The starting design is an antibody Fv modelled against the acyl carrier protein of Pedobacter steynii. Its VH loops lie along an acidic helix and an adjoining hydrophobic patch, while VL meets a neighboring helix. Every structure and outcome here comes from prediction, and no binding has been measured.

Target: MKKLTETDLMVLDSILEACPTEKVERYLAPGASLADDLGLSRHEINLIGFTVEQELQYRGFPALTDEQILSWEKVQDIIDAVVGITAANSK

Starting design: VH: EVQLVESGGGLVQPGRSLRLSCTTSGFNIRFYRMSWFRQAPGKGLEWVGFILVAFGQVTAEYAAFVKGRFTISRDDSRSIAYLQMTSLKPEDTAVYYCSRTRLSRFRSEYWGQGTLVTVSS VL: DILMTQTPLSLSVTPGQPASISCKSSQSVVNSDGINKLYWYLQKPGQSPQLLIYEASNRASGVPERFSGSGSGTDFTLKIRRVEAEDVGVYYCMQAVQTPWTFGQGTKVEIK

Folding the sequences together gives this model.
Amino acid sequence: MKKLTETDLMVLDSILEACPTEKVERYLAPGASLADDLGLSRHEINLIGFTVEQELQYRGFPALTDEQILSWEKVQDIIDAVVGITAANSK
Amino acid sequence: EVQLVESGGGLVQPGRSLRLSCTTSGFNIRFYRMSWFRQAPGKGLEWVGFILVAFGQVTAEYAAFVKGRFTISRDDSRSIAYLQMTSLKPEDTAVYYCSRTRLSRFRSEYWGQGTLVTVSS
Amino acid sequence: DILMTQTPLSLSVTPGQPASISCKSSQSVVNSDGINKLYWYLQKPGQSPQLLIYEASNRASGVPERFSGSGSGTDFTLKIRRVEAEDVGVYYCMQAVQTPWTFGQGTKVEIK
Repeated sequence: MKKLTETDLMVLDSILEACPTEKVERYLAPGASLADDLGLSRHEINLIGFTVEQELQYRGFPALTDEQILSWEKVQDIIDAVVGITAANSK
Repeated sequence: EVQLVESGGGLVQPGRSLRLSCTTSGFNIRFYRMSWFRQAPGKGLEWVGFILVAFGQVTAEYAAFVKGRFTISRDDSRSIAYLQMTSLKPEDTAVYYCSRTRLSRFRSEYWGQGTLVTVSS
Repeated sequence: DILMTQTPLSLSVTPGQPASISCKSSQSVVNSDGINKLYWYLQKPGQSPQLLIYEASNRASGVPERFSGSGSGTDFTLKIRRVEAEDVGVYYCMQAVQTPWTFGQGTKVEIK
């Protein structure tokens, strides 16, 4: 069983802050499809991207790219994007 | 509206057990740390512990004075968090608060009103 | 355990005047993400604690602009630009960089 990371918790918080919908609250998991399982529109996924971007900037990391946000299909994709940014820019 | 209400406090003798309840509404407790704090009469605030569940994993942590005597648990379907206290001592006399704490950034913005536990012979 | 030391322990202030409370930690409260895990709470008489400032300098929702937090590492300050009657109570700093989460002793703020 995989250990929970600070990134896991930050991404979970960001999704819930941006889109506290009934489906998100019910089905949120790393393997959940953003569109199919969580019922999120492109606009809602972009809002999550903006919220995650604000958390990254608050911690002094680079912003996400539009290409990264557009590529997200599952919750795990968001986690992986943040891990990639924080690992590449580790202190 | 986010609400937390503690209950189950009272007068108990040393060595006895007591279970406190934190009844919540207006949010889903499965996405937060449920934290317990206490305040002895005329004293400052003290952290007791928290519980969180994320991605199917349960994490609970406790202050050193608690170890082995108190257990934090929750019933997500009923939206209740619990503090099970055993082997109670007079120094456990306090108002006990529950609070909802964010998973990240550790903001405890919502607190219950507190419930008084008095441990005395 | 991280020891949190507040000064002063008691403060009597004329309404409309500034107040300043110091909080010093026995070791750094900077988390691995670079963020100061330092929090300020107010407990008004007969009430539950309320969060004022999180992560050293961010005001919680609904907290008036007269409250501000500053500092980093081990030295932190809460300032009230113009104290109002409703600001009376006990102010606590708390660190959450590591468990156990620990509070300062509290600073009682009174009018006059």

Numbering is sequential along each chain. Binder residues are marked VH or VL, and unmarked residues belong to the target.

In CDR-H2, VH Phe55 rests against Leu4, Asp8, Leu12, Ala29 and Pro30, with VH Ala54 beside it on Leu4. CDR-H3 follows the acidic helix: VH Arg102 forms salt bridges with Asp13 and Glu17, VH Leu103 covers Leu9 and Leu12, and VH Ser104 hydrogen-bonds to Asp13 and Arg59. VH Arg105 and the VL loops gather around Tyr58 and Arg59. Each mutant is built on and compared with the working design, the best obtained so far.

The mutant VH R102K with VL E55V is disfavored by the calculation. Lysine at VH 102 only grazes Asp13, giving up the arginine's salt bridges. In CDR-L2, valine still lies against Tyr58 but cannot keep the glutamate's hydrogen bond. Either polar loss could be responsible, and neither substitution is retained.

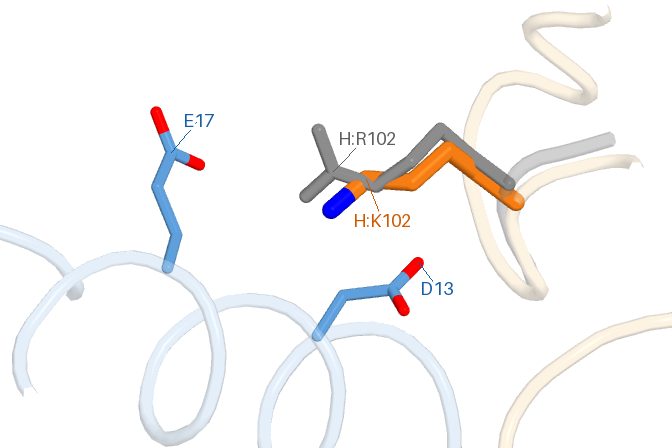
VH R102K near Asp13 and Glu17, with the old side chain in gray, the new one in orange and target residues in blue. Here and below, any dashes link polar atoms that lie close in one sampled model; some don't hold up in repeat predictions, and the text doesn't count them.

VH N28T leaves the calculation essentially unmoved. Asparagine and threonine, both small and polar, only brush Glu25 from this CDR-H1 position. VH Arg102 and VH Leu103 gain some packing on Asp13, without enough effect to displace the starting design.

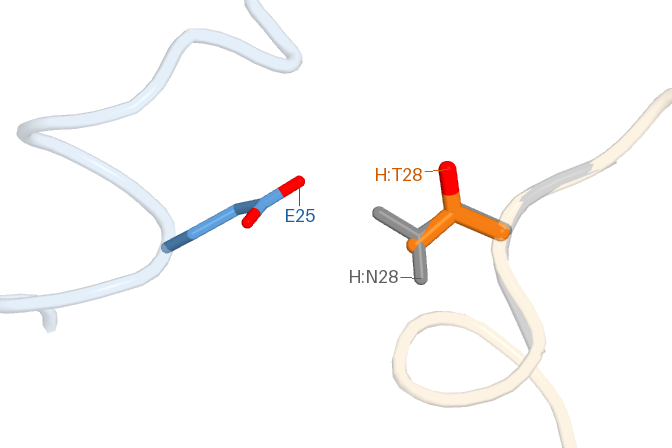
VH N28T near Glu25, with the old binder superimposed on the new pose.

The calculation strongly disfavors VH R30Y/S104P. No reliable complex is predicted, so the new contacts are unknown. VH Arg30 was peripheral, near Glu25 and Arg26, whereas VH Ser104 bonded to Asp13 through its backbone. Proline lacks both an amide hydrogen and a hydroxyl, making it the likelier cause, although it is not tested alone.

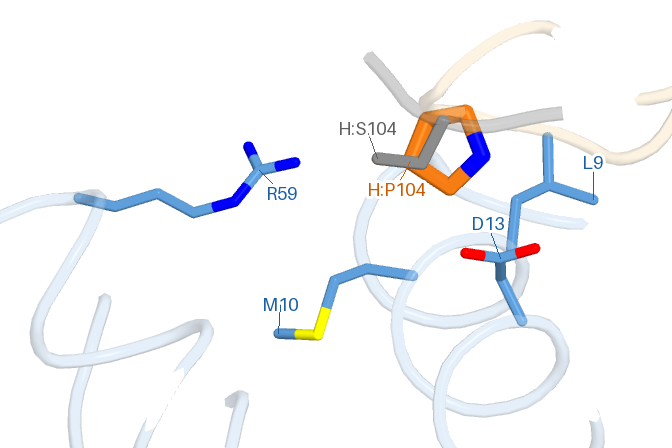
VH S104P with Leu9, Met10, Asp13 and Arg59.

Combining VH R33G with VL E55V is strongly disfavored, and the placement of the Fv becomes uncertain. Valine again removes the group that bonded to Tyr58. VH Arg33 had little contact beyond a touch on Leu9, but glycine may loosen CDR-H1, and it removes a positive charge near an acidic target.

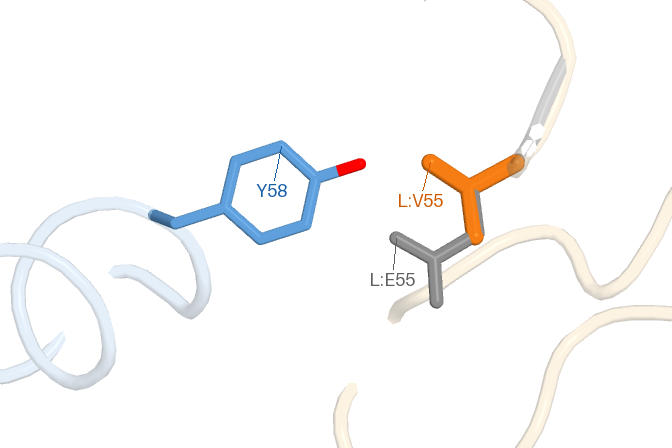
VL E55V near Tyr58, with the mutant superimposed on the earlier design's pose.

VH S104K with VL N31T is heavily disfavored and yields no dependable binding mode. The serine sat closely among Met10, Asp13 and Arg59, where a long lysine might be crowded or repelled by the arginine. VL Asn31 in CDR-L1 only skimmed Glu6, though its replacement may also contribute.

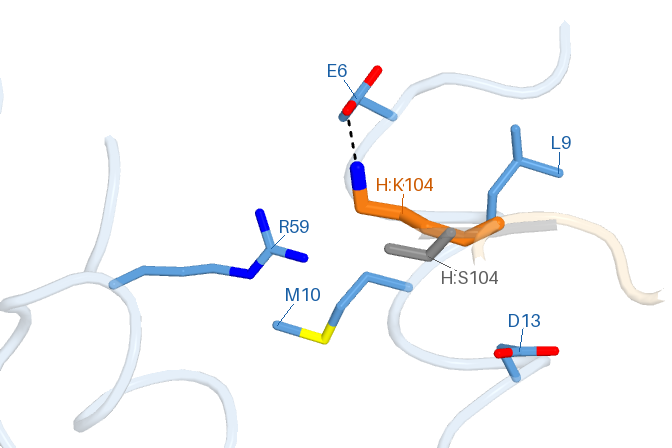
VH S104K with Glu6, Leu9, Met10, Asp13 and Arg59.

VH E109Q is favored by the calculation and becomes the working design. Neither residue at this CDR-H3 position makes a lasting target contact. Elsewhere, VH Ser104 gains packing on Leu9, and VL Lys37 no longer sits close to the like-charged Arg59. The benefit appears indirect: removing a negative charge may suit the acidic target or let the loop settle differently.

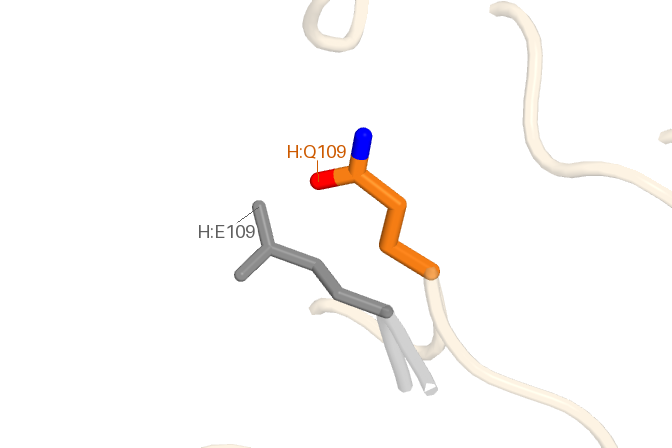
VH E109Q, with no target residue close enough to be drawn.

For VH F55R with VL D33Y, the result is strongly disfavored, with no trustworthy model of the complex. The phenylalanine had filled the largely nonpolar patch running from Leu4 and Leu12 to Pro30 and Ile79, probably a poor setting for a charged group. Tyrosine at VL 33 relieves a like-charge approach to Glu6 but forfeits a salt bridge to Arg59.

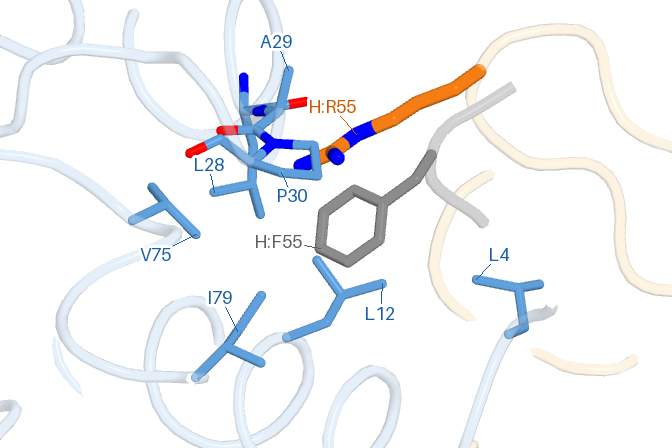
VH F55R superimposed on the earlier design's pose, with Leu4, Leu12, Leu28, Ala29, Pro30, Val75 and Ile79.

The single substitution VH A54S is disfavored. Alanine packed against Leu4, which serine hardly reaches. Its neighbors also shift: VH Gln57 leaves Leu4, VH Phe55 leaves Asp8 and VH Leu103 leaves Leu12. New CDR-H1 contacts with Leu28 do not compensate, suggesting that a hydroxyl fits poorly in this nonpolar spot.

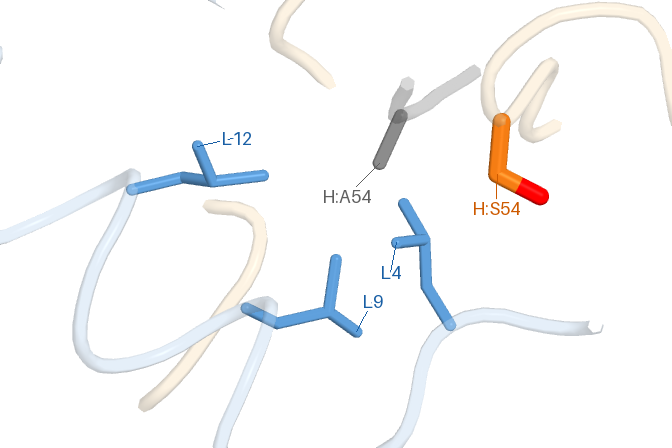
VH A54S with Leu4, Leu9 and Leu12.

VH F55K/R102Y is strongly disfavored by the calculation, which cannot place the Fv with confidence. Lysine replaces the ring in the hydrophobic patch, while neutral tyrosine cannot form the arginine's salt bridges to Asp13 and Glu17. Both sites plausibly lose their chemical match, and their contributions cannot be separated.

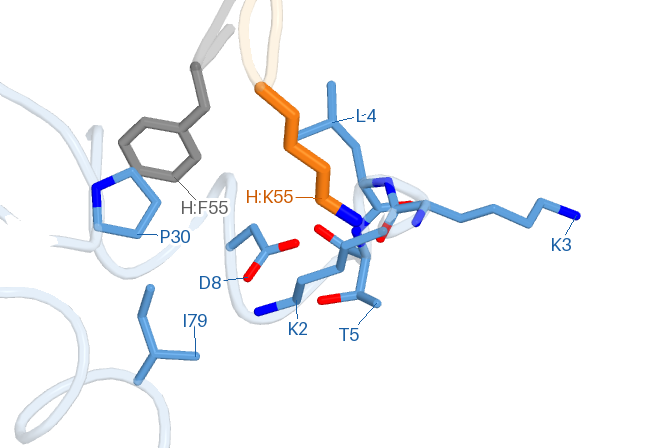
VH F55K superimposed on the earlier design's pose, with Lys2, Lys3, Leu4, Thr5, Asp8, Pro30 and Ile79.

The calculation favors VH I29F/R102K, and both substitutions enter the working design. Here lysine keeps the salt bridge to Glu17, though not the one to Asp13. VH 29 has no steady target contact as either residue, but phenylalanine may reshape CDR-H1, where VH Arg30 now pairs with Glu25 and VH Phe31 reaches Pro20. VH Phe55 trades Leu4 for Val75. Since R102K also appeared in a disfavored mutant, lysine seems acceptable in this context without being demonstrably better than arginine.

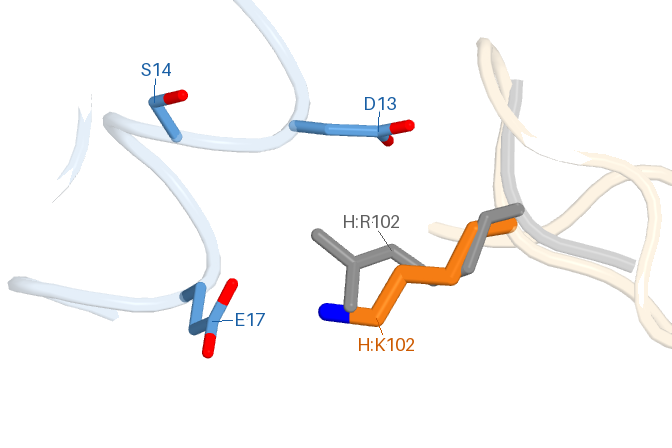
VH R102K with Asp13, Ser14 and Glu17.

VL T99V is neither favored nor disfavored and is set aside. This CDR-L3 position stays clear of the target with either side chain. VH Gln57 gains a hydrogen bond to the Lys2 backbone, while the recent CDR-H1 contacts with Glu25 and Pro20 lapse.

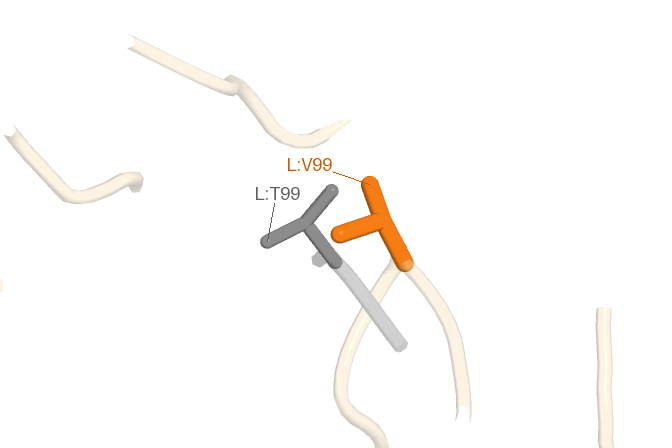
VL T99V, with no target residue within drawing range.

VH R105N with VL W101L is strongly favored and becomes the working design. The arginine formed a salt bridge with target Glu55 and lay against Tyr58, but it also stood near the positive Arg59. Asparagine withdraws from all of these. VL 101 in CDR-L3 has no persistent target contact before or after. VL Asn31 gains a hydrogen bond to Glu6, while VH Arg30 loses its salt bridge and VL Glu55 its packing on Tyr58. These contacts do not account for so large a gain. Relief of repulsion or repacking beneath CDR-H3 is possible, but neither substitution can be credited alone.

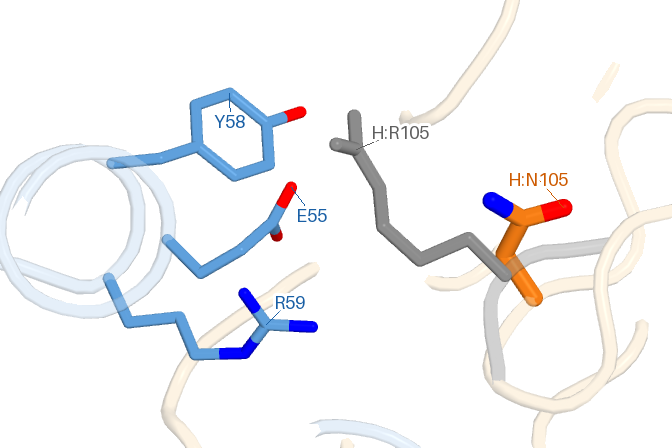
VH R105N with target Glu55, Tyr58 and Arg59.

With VH N28R/F55W, the calculation shows no clear preference, and the working design stands. Arginine turns the hydrogen bond that VH Asn28 now makes to Glu25 into a salt bridge. Tryptophan keeps the phenylalanine's contacts except Ile79. The patch thus appears to accept a larger aromatic ring, although opposing effects could be cancelling.

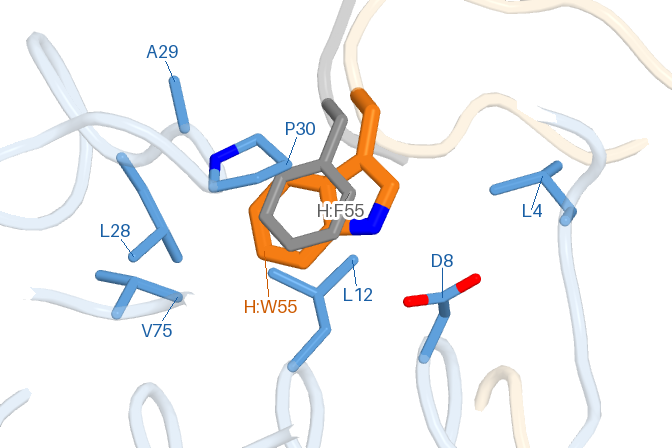
VH F55W with Leu4, Asp8, Leu12, Leu28, Ala29, Pro30 and Val75.

VH A54Y is strongly disfavored by the calculation. Tyrosine keeps Leu4 and extends to Leu12, but VH Leu103 loses Leu12 and VH Phe55 loses Asp8 and Ile79. The large ring seems to gain its contact by displacing its neighbors. Together with the serine result, this suggests a site suited to a small nonpolar side chain.

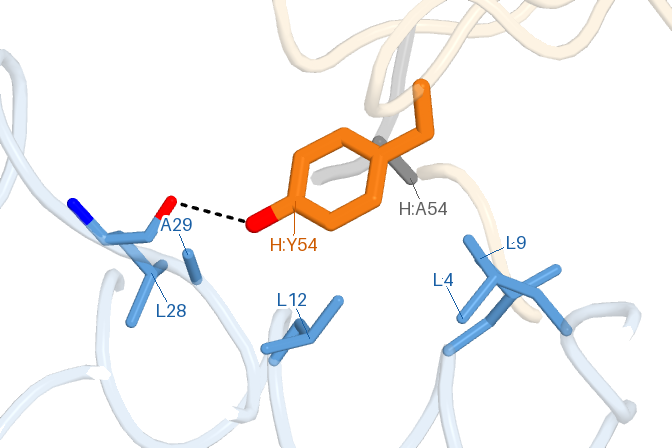
VH A54Y with Leu4, Leu9, Leu12, Leu28 and Ala29.

The pair VH R30K and VL V97I scarcely changes the prediction and is not carried forward. Lysine, like arginine, is only marginally in contact with Glu25, and VL 97 in CDR-L3 remains off the interface. VL Asp33 and VL Asn58 add packing on Phe61 and Tyr58, respectively, while VH Phe55 loses Asp8.

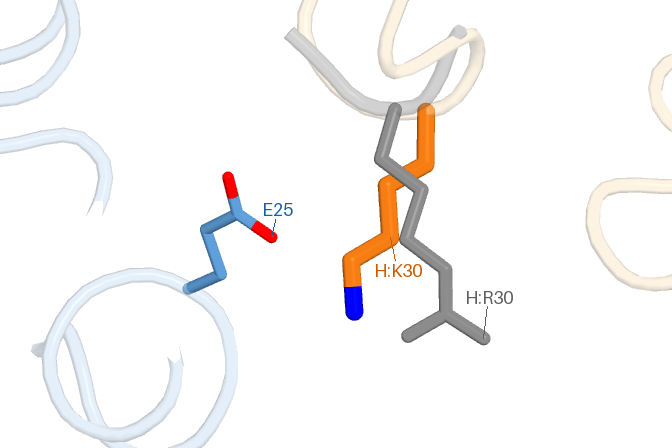
VH R30K near Glu25.

The best design overall carries VH I29F/R102K/R105N/E109Q and VL W101L. The calculation strongly favors it over the start and predicts its interface with confidence.

Final design: VH: EVQLVESGGGLVQPGRSLRLSCTTSGFNFRFYRMSWFRQAPGKGLEWVGFILVAFGQVTAEYAAFVKGRFTISRDDSRSIAYLQMTSLKPEDTAVYYCSRTKLSNFRSQYWGQGTLVTVSS VL: DILMTQTPLSLSVTPGQPASISCKSSQSVVNSDGINKLYWYLQKPGQSPQLLIYEASNRASGVPERFSGSGSGTDFTLKIRRVEAEDVGVYYCMQAVQTPLTFGQGTKVEIK

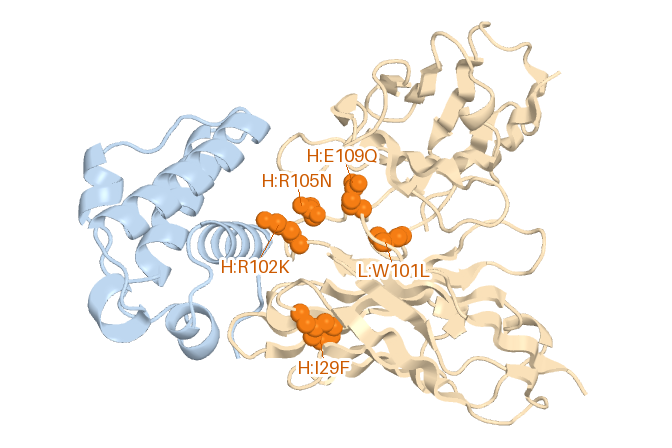
The final complex, with the target in pale blue, the binder in pale orange and the side chains that differ from the start as orange spheres.

For this target, the predictions favor an aromatic residue at VH 55, in the patch around Leu4, Leu12, Pro30 and Val75, with a small nonpolar alanine at VH 54. Along the acidic helix, the favored designs keep a positive charge at VH 102 for Glu17, leucine at VH 103 over Leu9 and Leu12, and serine at VH 104 bonding to Asp13. They also retain VL Asp33 opposite Arg59 and hydrogen-bond partners for Tyr58 at VL 55 and VL 58. Neutral amides at VH 105 and VH 109 accompany gains despite making no steady contact, so residues behind the interface deserve attention too.

The clearest changes to avoid are a hydroxyl or a bulky ring at VH 54. Evidence from paired substitutions also argues against a positive charge at VH 55, tyrosine at VH 102, proline or lysine at VH 104, and valine at VL 55. Added contacts alone are a poor guide to predicted binding, particularly when they come at the expense of the existing hydrophobic packing.